The target is an Hpt domain-containing protein from Pseudomonas.

Target sequence: MLAQISPAVFDIDHVQRLVGNDKTGLHALLRELRTSNFHDLQLLRRQDQDVEALGELAHRIKGAAQIVRAQEVVYRCERLERRCNDKTLAPVDLKMDVEALLQAMLHLDRQLASHALCSNHTE

Starting minibinder sequence: GRRQREILAFFEHVAEVAEPDTAEAITEFVEIARDAFAERPNDPEGTEIYRVLNLLIETHKRIIAAQ

Folding the sequences together gives this model.
């Protein structure tokens, strides 16, 4: 696929409205979401063998992603969560779902970073 | 519980004094947070959602105090 992912990885305008258009609040919120996202990425990589734990983690990641309307992350969390509840699946069957969620979260982090930290360089 | 009721009361106040678009966004966030709290009775930490929620509370407290 050469086409871009949907026009927005997360909804920066929604987040701005959420923080009352306060710039300090915006940057703090985006930074906190990056910290939370990174922590969950580390946990997700350590949870690849335990179906129950993966489902619980996906549910938690979904909640955070919904705050910023990160639609791809939400979709991947919902898919992983459903598959974790499918009793016919083994952990090896979830490998691609975990990888897809990881990649969506990494993409989200790059976009959060672009709004939180890197805009004031003069180079 | 008590924490949840405090959150709802605070954001109801924010919605009364905030611009309409902000109030709508806050209402959506509260629904997400309420669902997350109900879904996690066995997670004693809940740290990631609570951290974001606390940041939003502190941000709006600053905005209101500056008025």
């Amino acid at each position: 696929m050469l086409a871009q992912i949907s026009p927005a990885v997360f909804d920066i305008d929604h987040v701005q409205r959420l923080v009352g258009n306060d710039k300090t609040g915006l940057h703090a919120l985006l930074r906190e979401l990056r910290t939370s996202n990174f922590h969950d990425l580390q946990l997700l990589r350590r949870q690849d063998q335990d179906v129950e734990a993966l489902g619980e983690l996906a549910h938690r990641i979904k909640g955070a992603a919904q705050i910023v309307r990160a639609q791809e992350v939400v979709y991947r969390c919902e898919r992983l969560e459903r598959r974790c509840n499918d009793k016919t699946l083994a952990p090896v069957d979830l490998k691609m779902d975990v990888e897809a969620l990881l990649q969506a979260m990494l993409h989200l982090d790059r976009q959060l970073a672009s709004h939180a930290l890197c805009s004031n360089h003069t180079e | 519980g008590r924490r949840q009721r405090e959150i709802l009361a605070f954001f109801e106040h924010v919605a009364e004094v905030a611009e309409p678009d902000t109030a709508e966004a806050i209402t959506e966030f509260v629904e997400i947070a309420r669902d997350a709290f109900a879904e996690r009775p066995n997670d004693p930490e809940g740290t990631e959602i609570y951290r974001v929620l606390n940041l939003l509370i502190e941000t709006h407290k600053r905005i209101i105090a500056a008025q």

All structures and binding outcomes here are computed predictions, not measurements.

## Variant 1: E39->A

Q: Is the E39->A variant predicted to outperform the starting binder?

A: Yes, it is predicted to bind better and becomes the working design. Binder position 39, in helix 2, only grazes target H59 as either glutamate or alanine, so the contacts do not explain the gain.

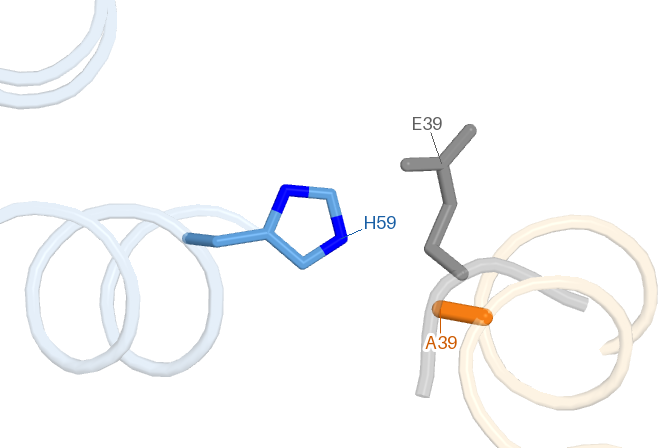
E39->A beside target H59, with the old side chain gray, the new one orange and target residues blue. Dashes in these pictures mark polar contacts in a single prediction; some don't hold up in repeat predictions, and the text doesn't count them.

## Variant 2: E28->L

Q: Is E28->L predicted to be affinity-enhancing, affinity-reducing or neutral?

A: Strongly affinity-reducing in the model, so E28 stays. This helix 2 glutamate forms a salt bridge with target R69, which leucine cannot do. The variant has no reliable bound structure, so the missing charge pair is an inferred cause.

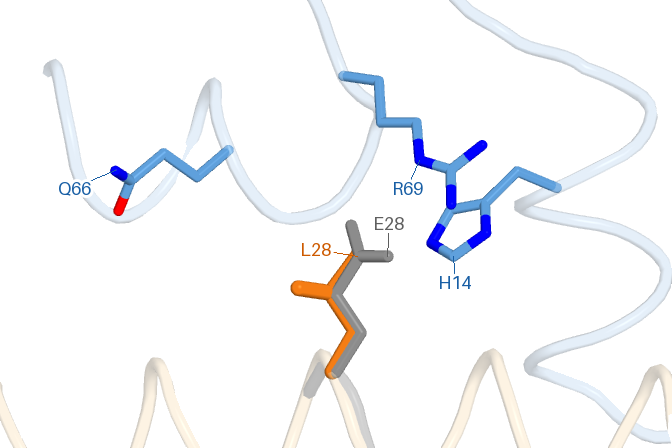
E28->L overlaid on the earlier design's pose, with target H14, Q66 and R69.

## Variant 3: F29->L

Q: Is predicted binding diminished by F29->L?

A: No, it is enhanced, and L29 joins the working design. Both side chains reach from helix 2 to target L18 and I67. Elsewhere, binder R40 gains contact with target E56 and H59, while binder E48 loses its salt bridge to target R60. The smaller leucine may let the helix settle differently against the same hydrophobic patch.

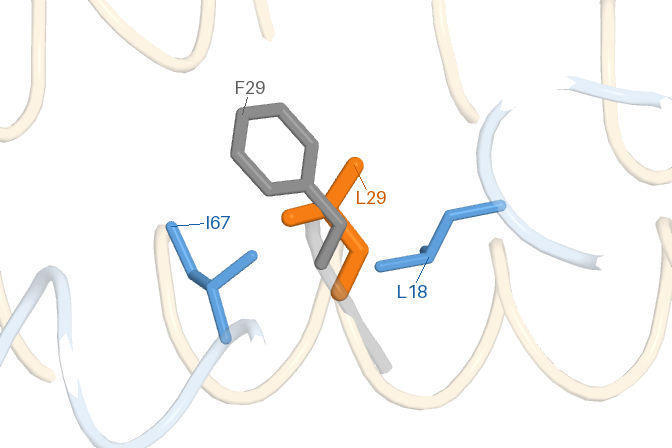
F29->L with target L18 and I67.

## Variant 4: A36->Y and A39->E

Q: Does A36->Y with A39->E outperform the working design in predicted binding?

A: Yes, and both changes are carried forward. In helix 2, binder A36 has no steady partner, whereas Y36 lies against target H59 and G63, where glycine plausibly leaves room for a ring. The restored E39 now touches and hydrogen-bonds to target H59. Binder R40 gains a salt bridge to target E81 but loses its packing on E56, and binder I49 reaches target G63. Neither change alone can take the credit.

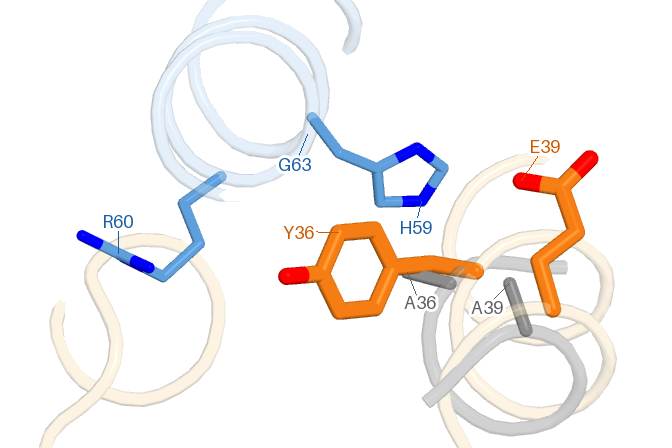
A36->Y and A39->E with target H59, R60 and G63.

## Variant 5: A25->I

Q: Is A25->I expected to raise affinity, lower it or leave it alone?

A: It is about neutral in the model, and A25 stays. Isoleucine keeps this helix 2 position against target R17 and L18 and adds H14. However, binder D21 and T22 lose their hold on target R17, which may cancel the benefit.

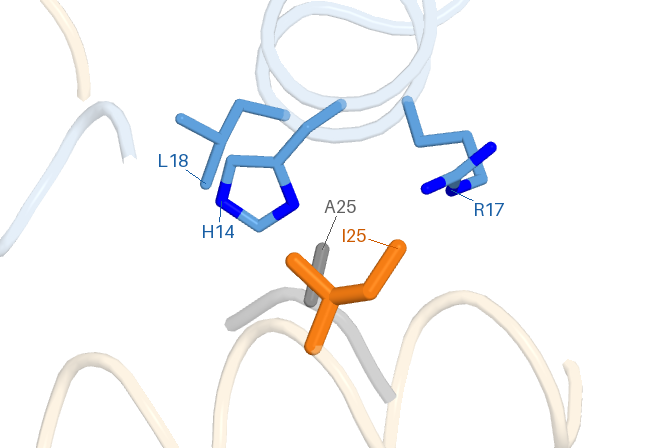
A25->I with target H14, R17 and L18.

## Variant 6: V52->T

Q: Does V52->T diminish modelled binding?

A: No, it is about the same, and V52 stays. This helix 3 valine touches target L29 and I67, while threonine keeps only I67. Its similar branched shape may explain why the more polar residue is tolerated.

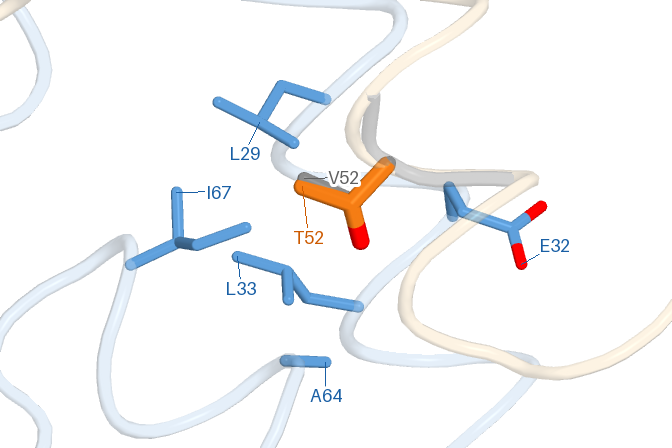
V52->T with target L29, E32, L33, A64 and I67.

## Variant 7: R51->N and R62->N

Q: Is R51->N with R62->N predicted to bind better than the working design?

A: No, it underperforms by a wide margin, and both helix 3 arginines stay. Binder R51 forms a salt bridge with target E32 and a hydrogen bond with S36. Binder R62 pairs with target D22 and touches T24. Short, neutral asparagines presumably forfeit both bridges, though the variant cannot be placed on the target with confidence.

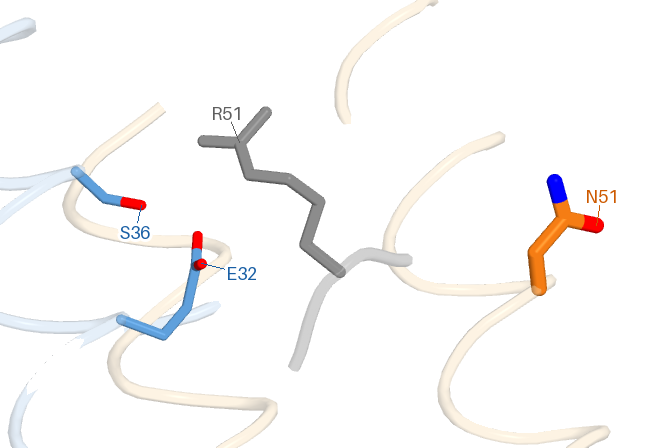
R51->N overlaid on the earlier design's pose, with target E32 and S36.

## Variant 8: D21->E

Q: Does D21->E count as enhancing, reducing or neutral for predicted affinity?

A: Neutral, so D21 remains. Either acid at this helix 2 position rests against target R17, suggesting that the extra length matters little.

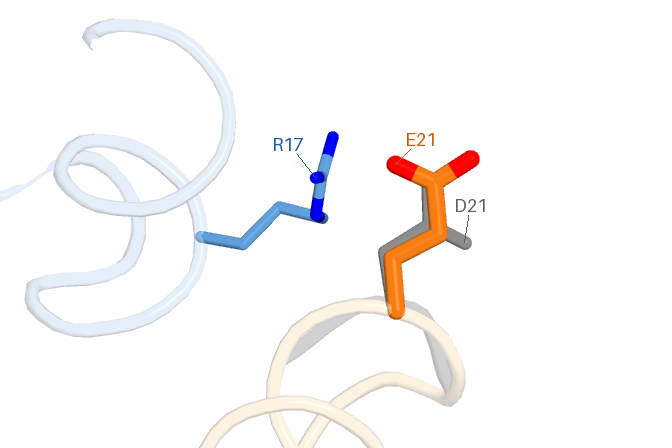
D21->E with target R17.

## Variant 9: L55->Y and L56->W

Q: Is computed binding diminished by L55->Y together with L56->W?

A: Yes, greatly, and both helix 3 leucines stay. Binder L55 sits against target A28 and E32, and binder L56 against target L18. No dependable complex emerges for the variant. The large rings may crowd the interface, but their separate effects are unknown.

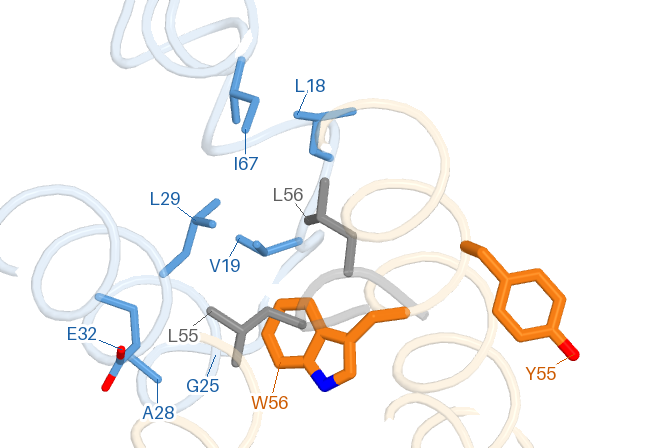
L55->Y and L56->W with target L18, V19, G25, A28, L29, E32 and I67.

## Variant 10: Y36->Q

Q: Does Y36->Q beat the working design in predicted binding?

A: No, it underperforms, and Y36 stays. Glutamine still touches target H59 and G63 and even adds hydrogen bonds to H59. Yet binder R40 loses its salt bridge to target E81, and binder T47 and I49 lose contact with target R60 and G63, respectively. The ring seems to support the surrounding interface in a way these hydrogen bonds cannot replace.

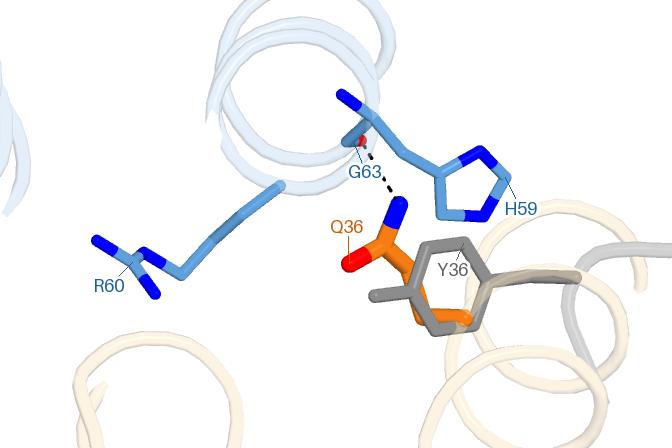
Y36->Q with target H59, R60 and G63.

## Variant 11: L55->V and I63->L

Q: Is L55->V with I63->L modelled as affinity-enhancing, affinity-reducing or neutral?

A: Neutral, and neither helix 3 change is kept. Binder V55 retains target A28 and E32 and picks up target L29, which binder V52 loses. Binder L63 retains target D22 but gives up G20, which binder T22 now touches. The packing appears simply to be redistributed.

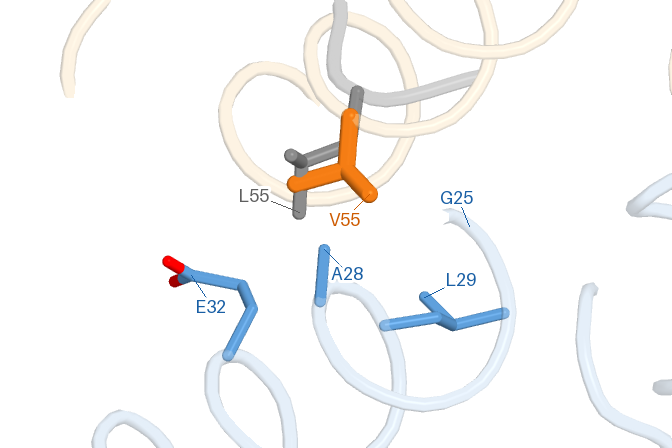
L55->V with target G25, A28, L29 and E32.

## Variant 12: R62->K

Q: Does R62->K weaken predicted binding?

A: No, it is essentially unchanged, and R62 stays. Lysine keeps the charge but loses arginine's salt bridge to target D22 and its contact with T24. Binder I63 also parts from target D22, so these contacts appear dispensable.

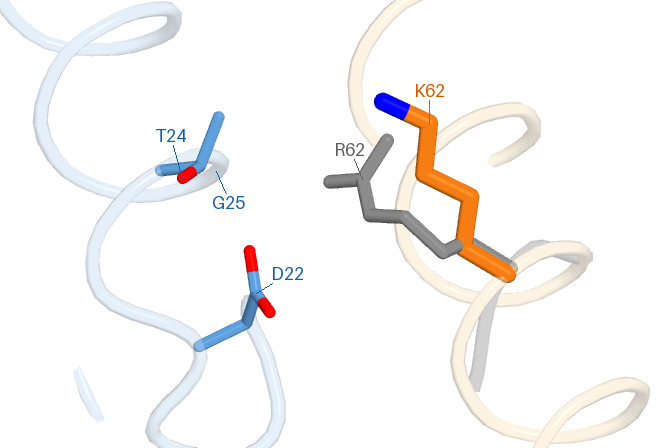
R62->K with target D22, T24 and G25.

## Variant 13: R62->A

Q: Is R62->A expected to outperform the working design at binding?

A: No, they perform alike, and R62 again stays. Alanine gives up both the charge and the contacts with target D22 and T24 at no evident cost. This points to R51->N as the likelier problem in variant 7, although that change is not tested alone.

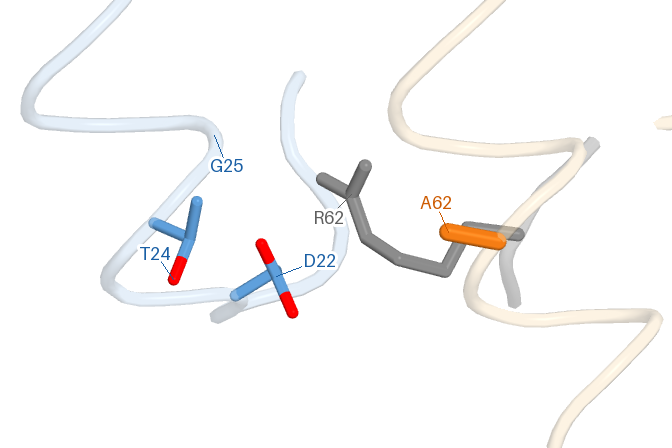
R62->A with target D22, T24 and G25.

## Variant 14: L56->I

Q: Is the predicted effect of L56->I on affinity favorable, unfavorable or neutral?

A: Neutral, so L56 remains. Isoleucine keeps the contact with target L18 and adds target L29, which binder L55 also reaches, while binder I63 loses target D22. The site seems to accept either shape of medium-sized aliphatic side chain.

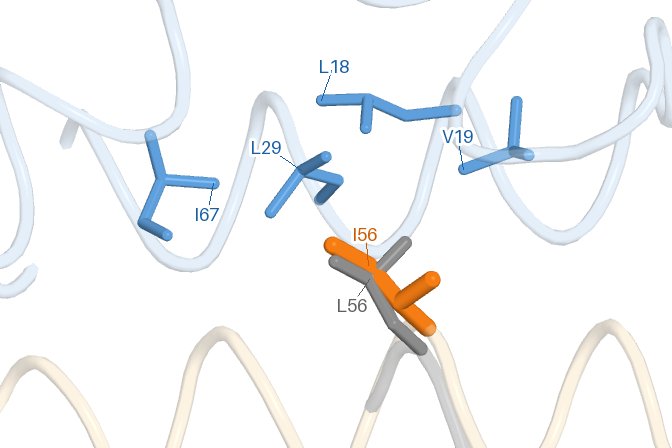
L56->I with target L18, V19, L29 and I67.

## Variant 15: E28->D

Q: Is modelled binding diminished in the E28->D variant?

A: No, it is about level, and E28 stays. The shorter aspartate preserves the salt bridge with target R69. Set beside the large loss with leucine, this suggests that negative charge matters more here than length.

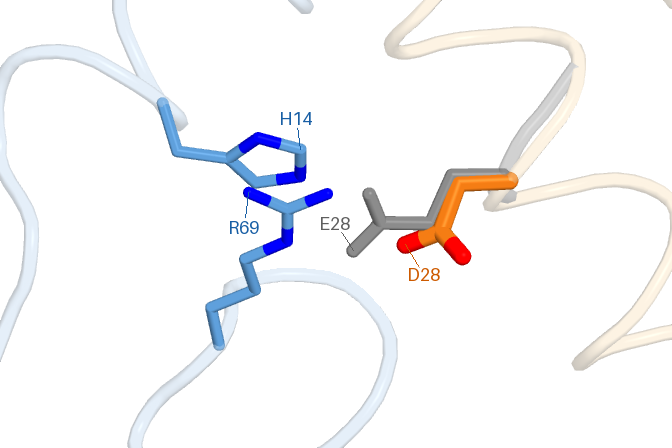
E28->D with target H14 and R69.

## Variant 16: D43->S

Q: Does D43->S surpass the working design in computed binding?

A: No, the two are comparable, and D43 stays. This binder loop aspartate lies near the like charge of target E56, whereas serine has no steady target contact. Any repulsion it relieves is probably small.

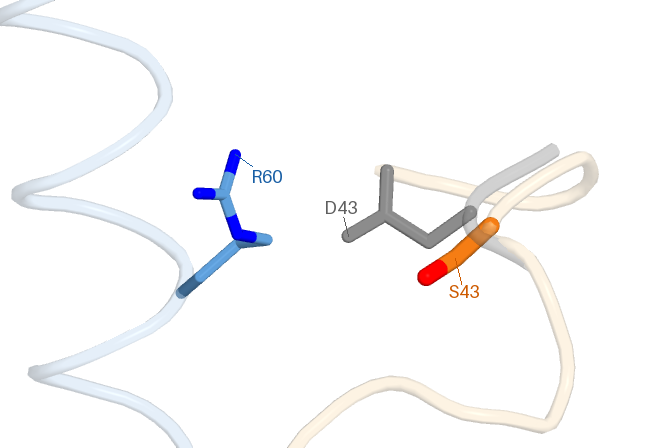
D43->S with target R60.

## Variant 17: T22->S and L56->K

Q: Is T22->S with L56->K predicted to enhance affinity, reduce it or be neutral?

A: It sharply reduces predicted affinity, and neither change is kept. Binder T22, in helix 2, touches target R17 and hydrogen-bonds to its backbone, while binder L56 meets target L18. The variant yields no trustworthy bound arrangement. Burying lysine's charge against a hydrophobic patch is a plausible cause, but a role for T22->S cannot be excluded.

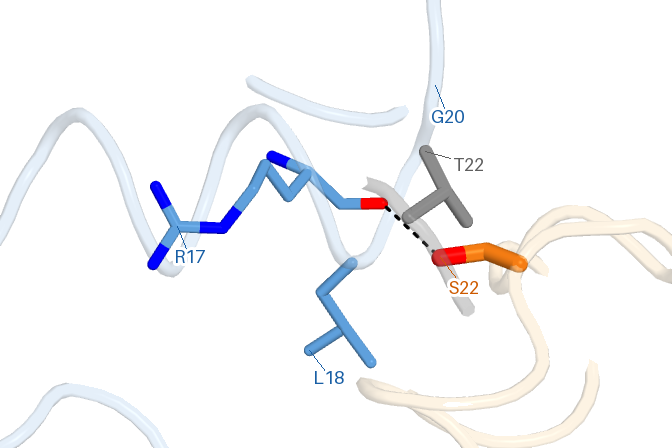
T22->S with target R17, L18 and G20.

## The best design and what the target favors

The best design is variant 4, predicted to bind far better than the start, with a confidently modelled interface. Because position 39 returns to glutamate, its net changes are F29->L and A36->Y.

Final sequence: GRRQREILAFFEHVAEVAEPDTAEAITELVEIARDYFAERPNDPEGTEIYRVLNLLIETHKRIIAAQ

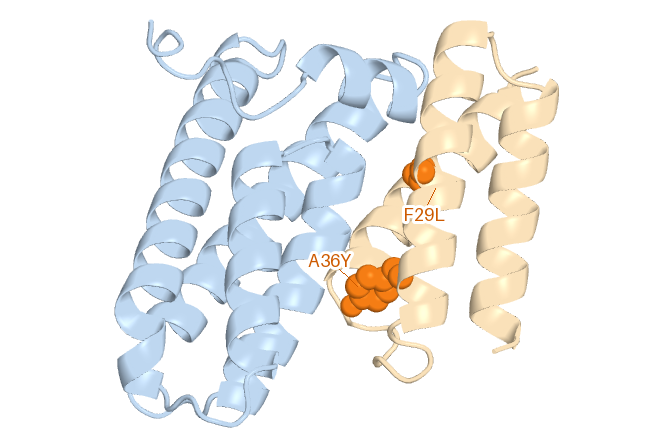
The final complex, with the target pale blue, the binder pale orange and the side chains that differ from the start as orange spheres.

On binder helix 2, the predictions favor an acid at 28 facing target R69, leucine over phenylalanine at 29 beside target L18, and tyrosine over glutamine at 36 against target H59 and G63. On helix 3, they favor moderate aliphatic side chains at 55 and 56, facing target A28 and L18, and probably arginine at 51 to pair with target E32.

Binder positions 21, 25, 43, 52, 62 and 63 tolerate the changes tried, and added contacts alone do not ensure better predicted binding. The changes to avoid are a hydrophobic replacement for the acid at 28 and, judging from paired changes only, large aromatics at 55 and 56, a charge at 56, and asparagines in place of the arginines at 51 and 62.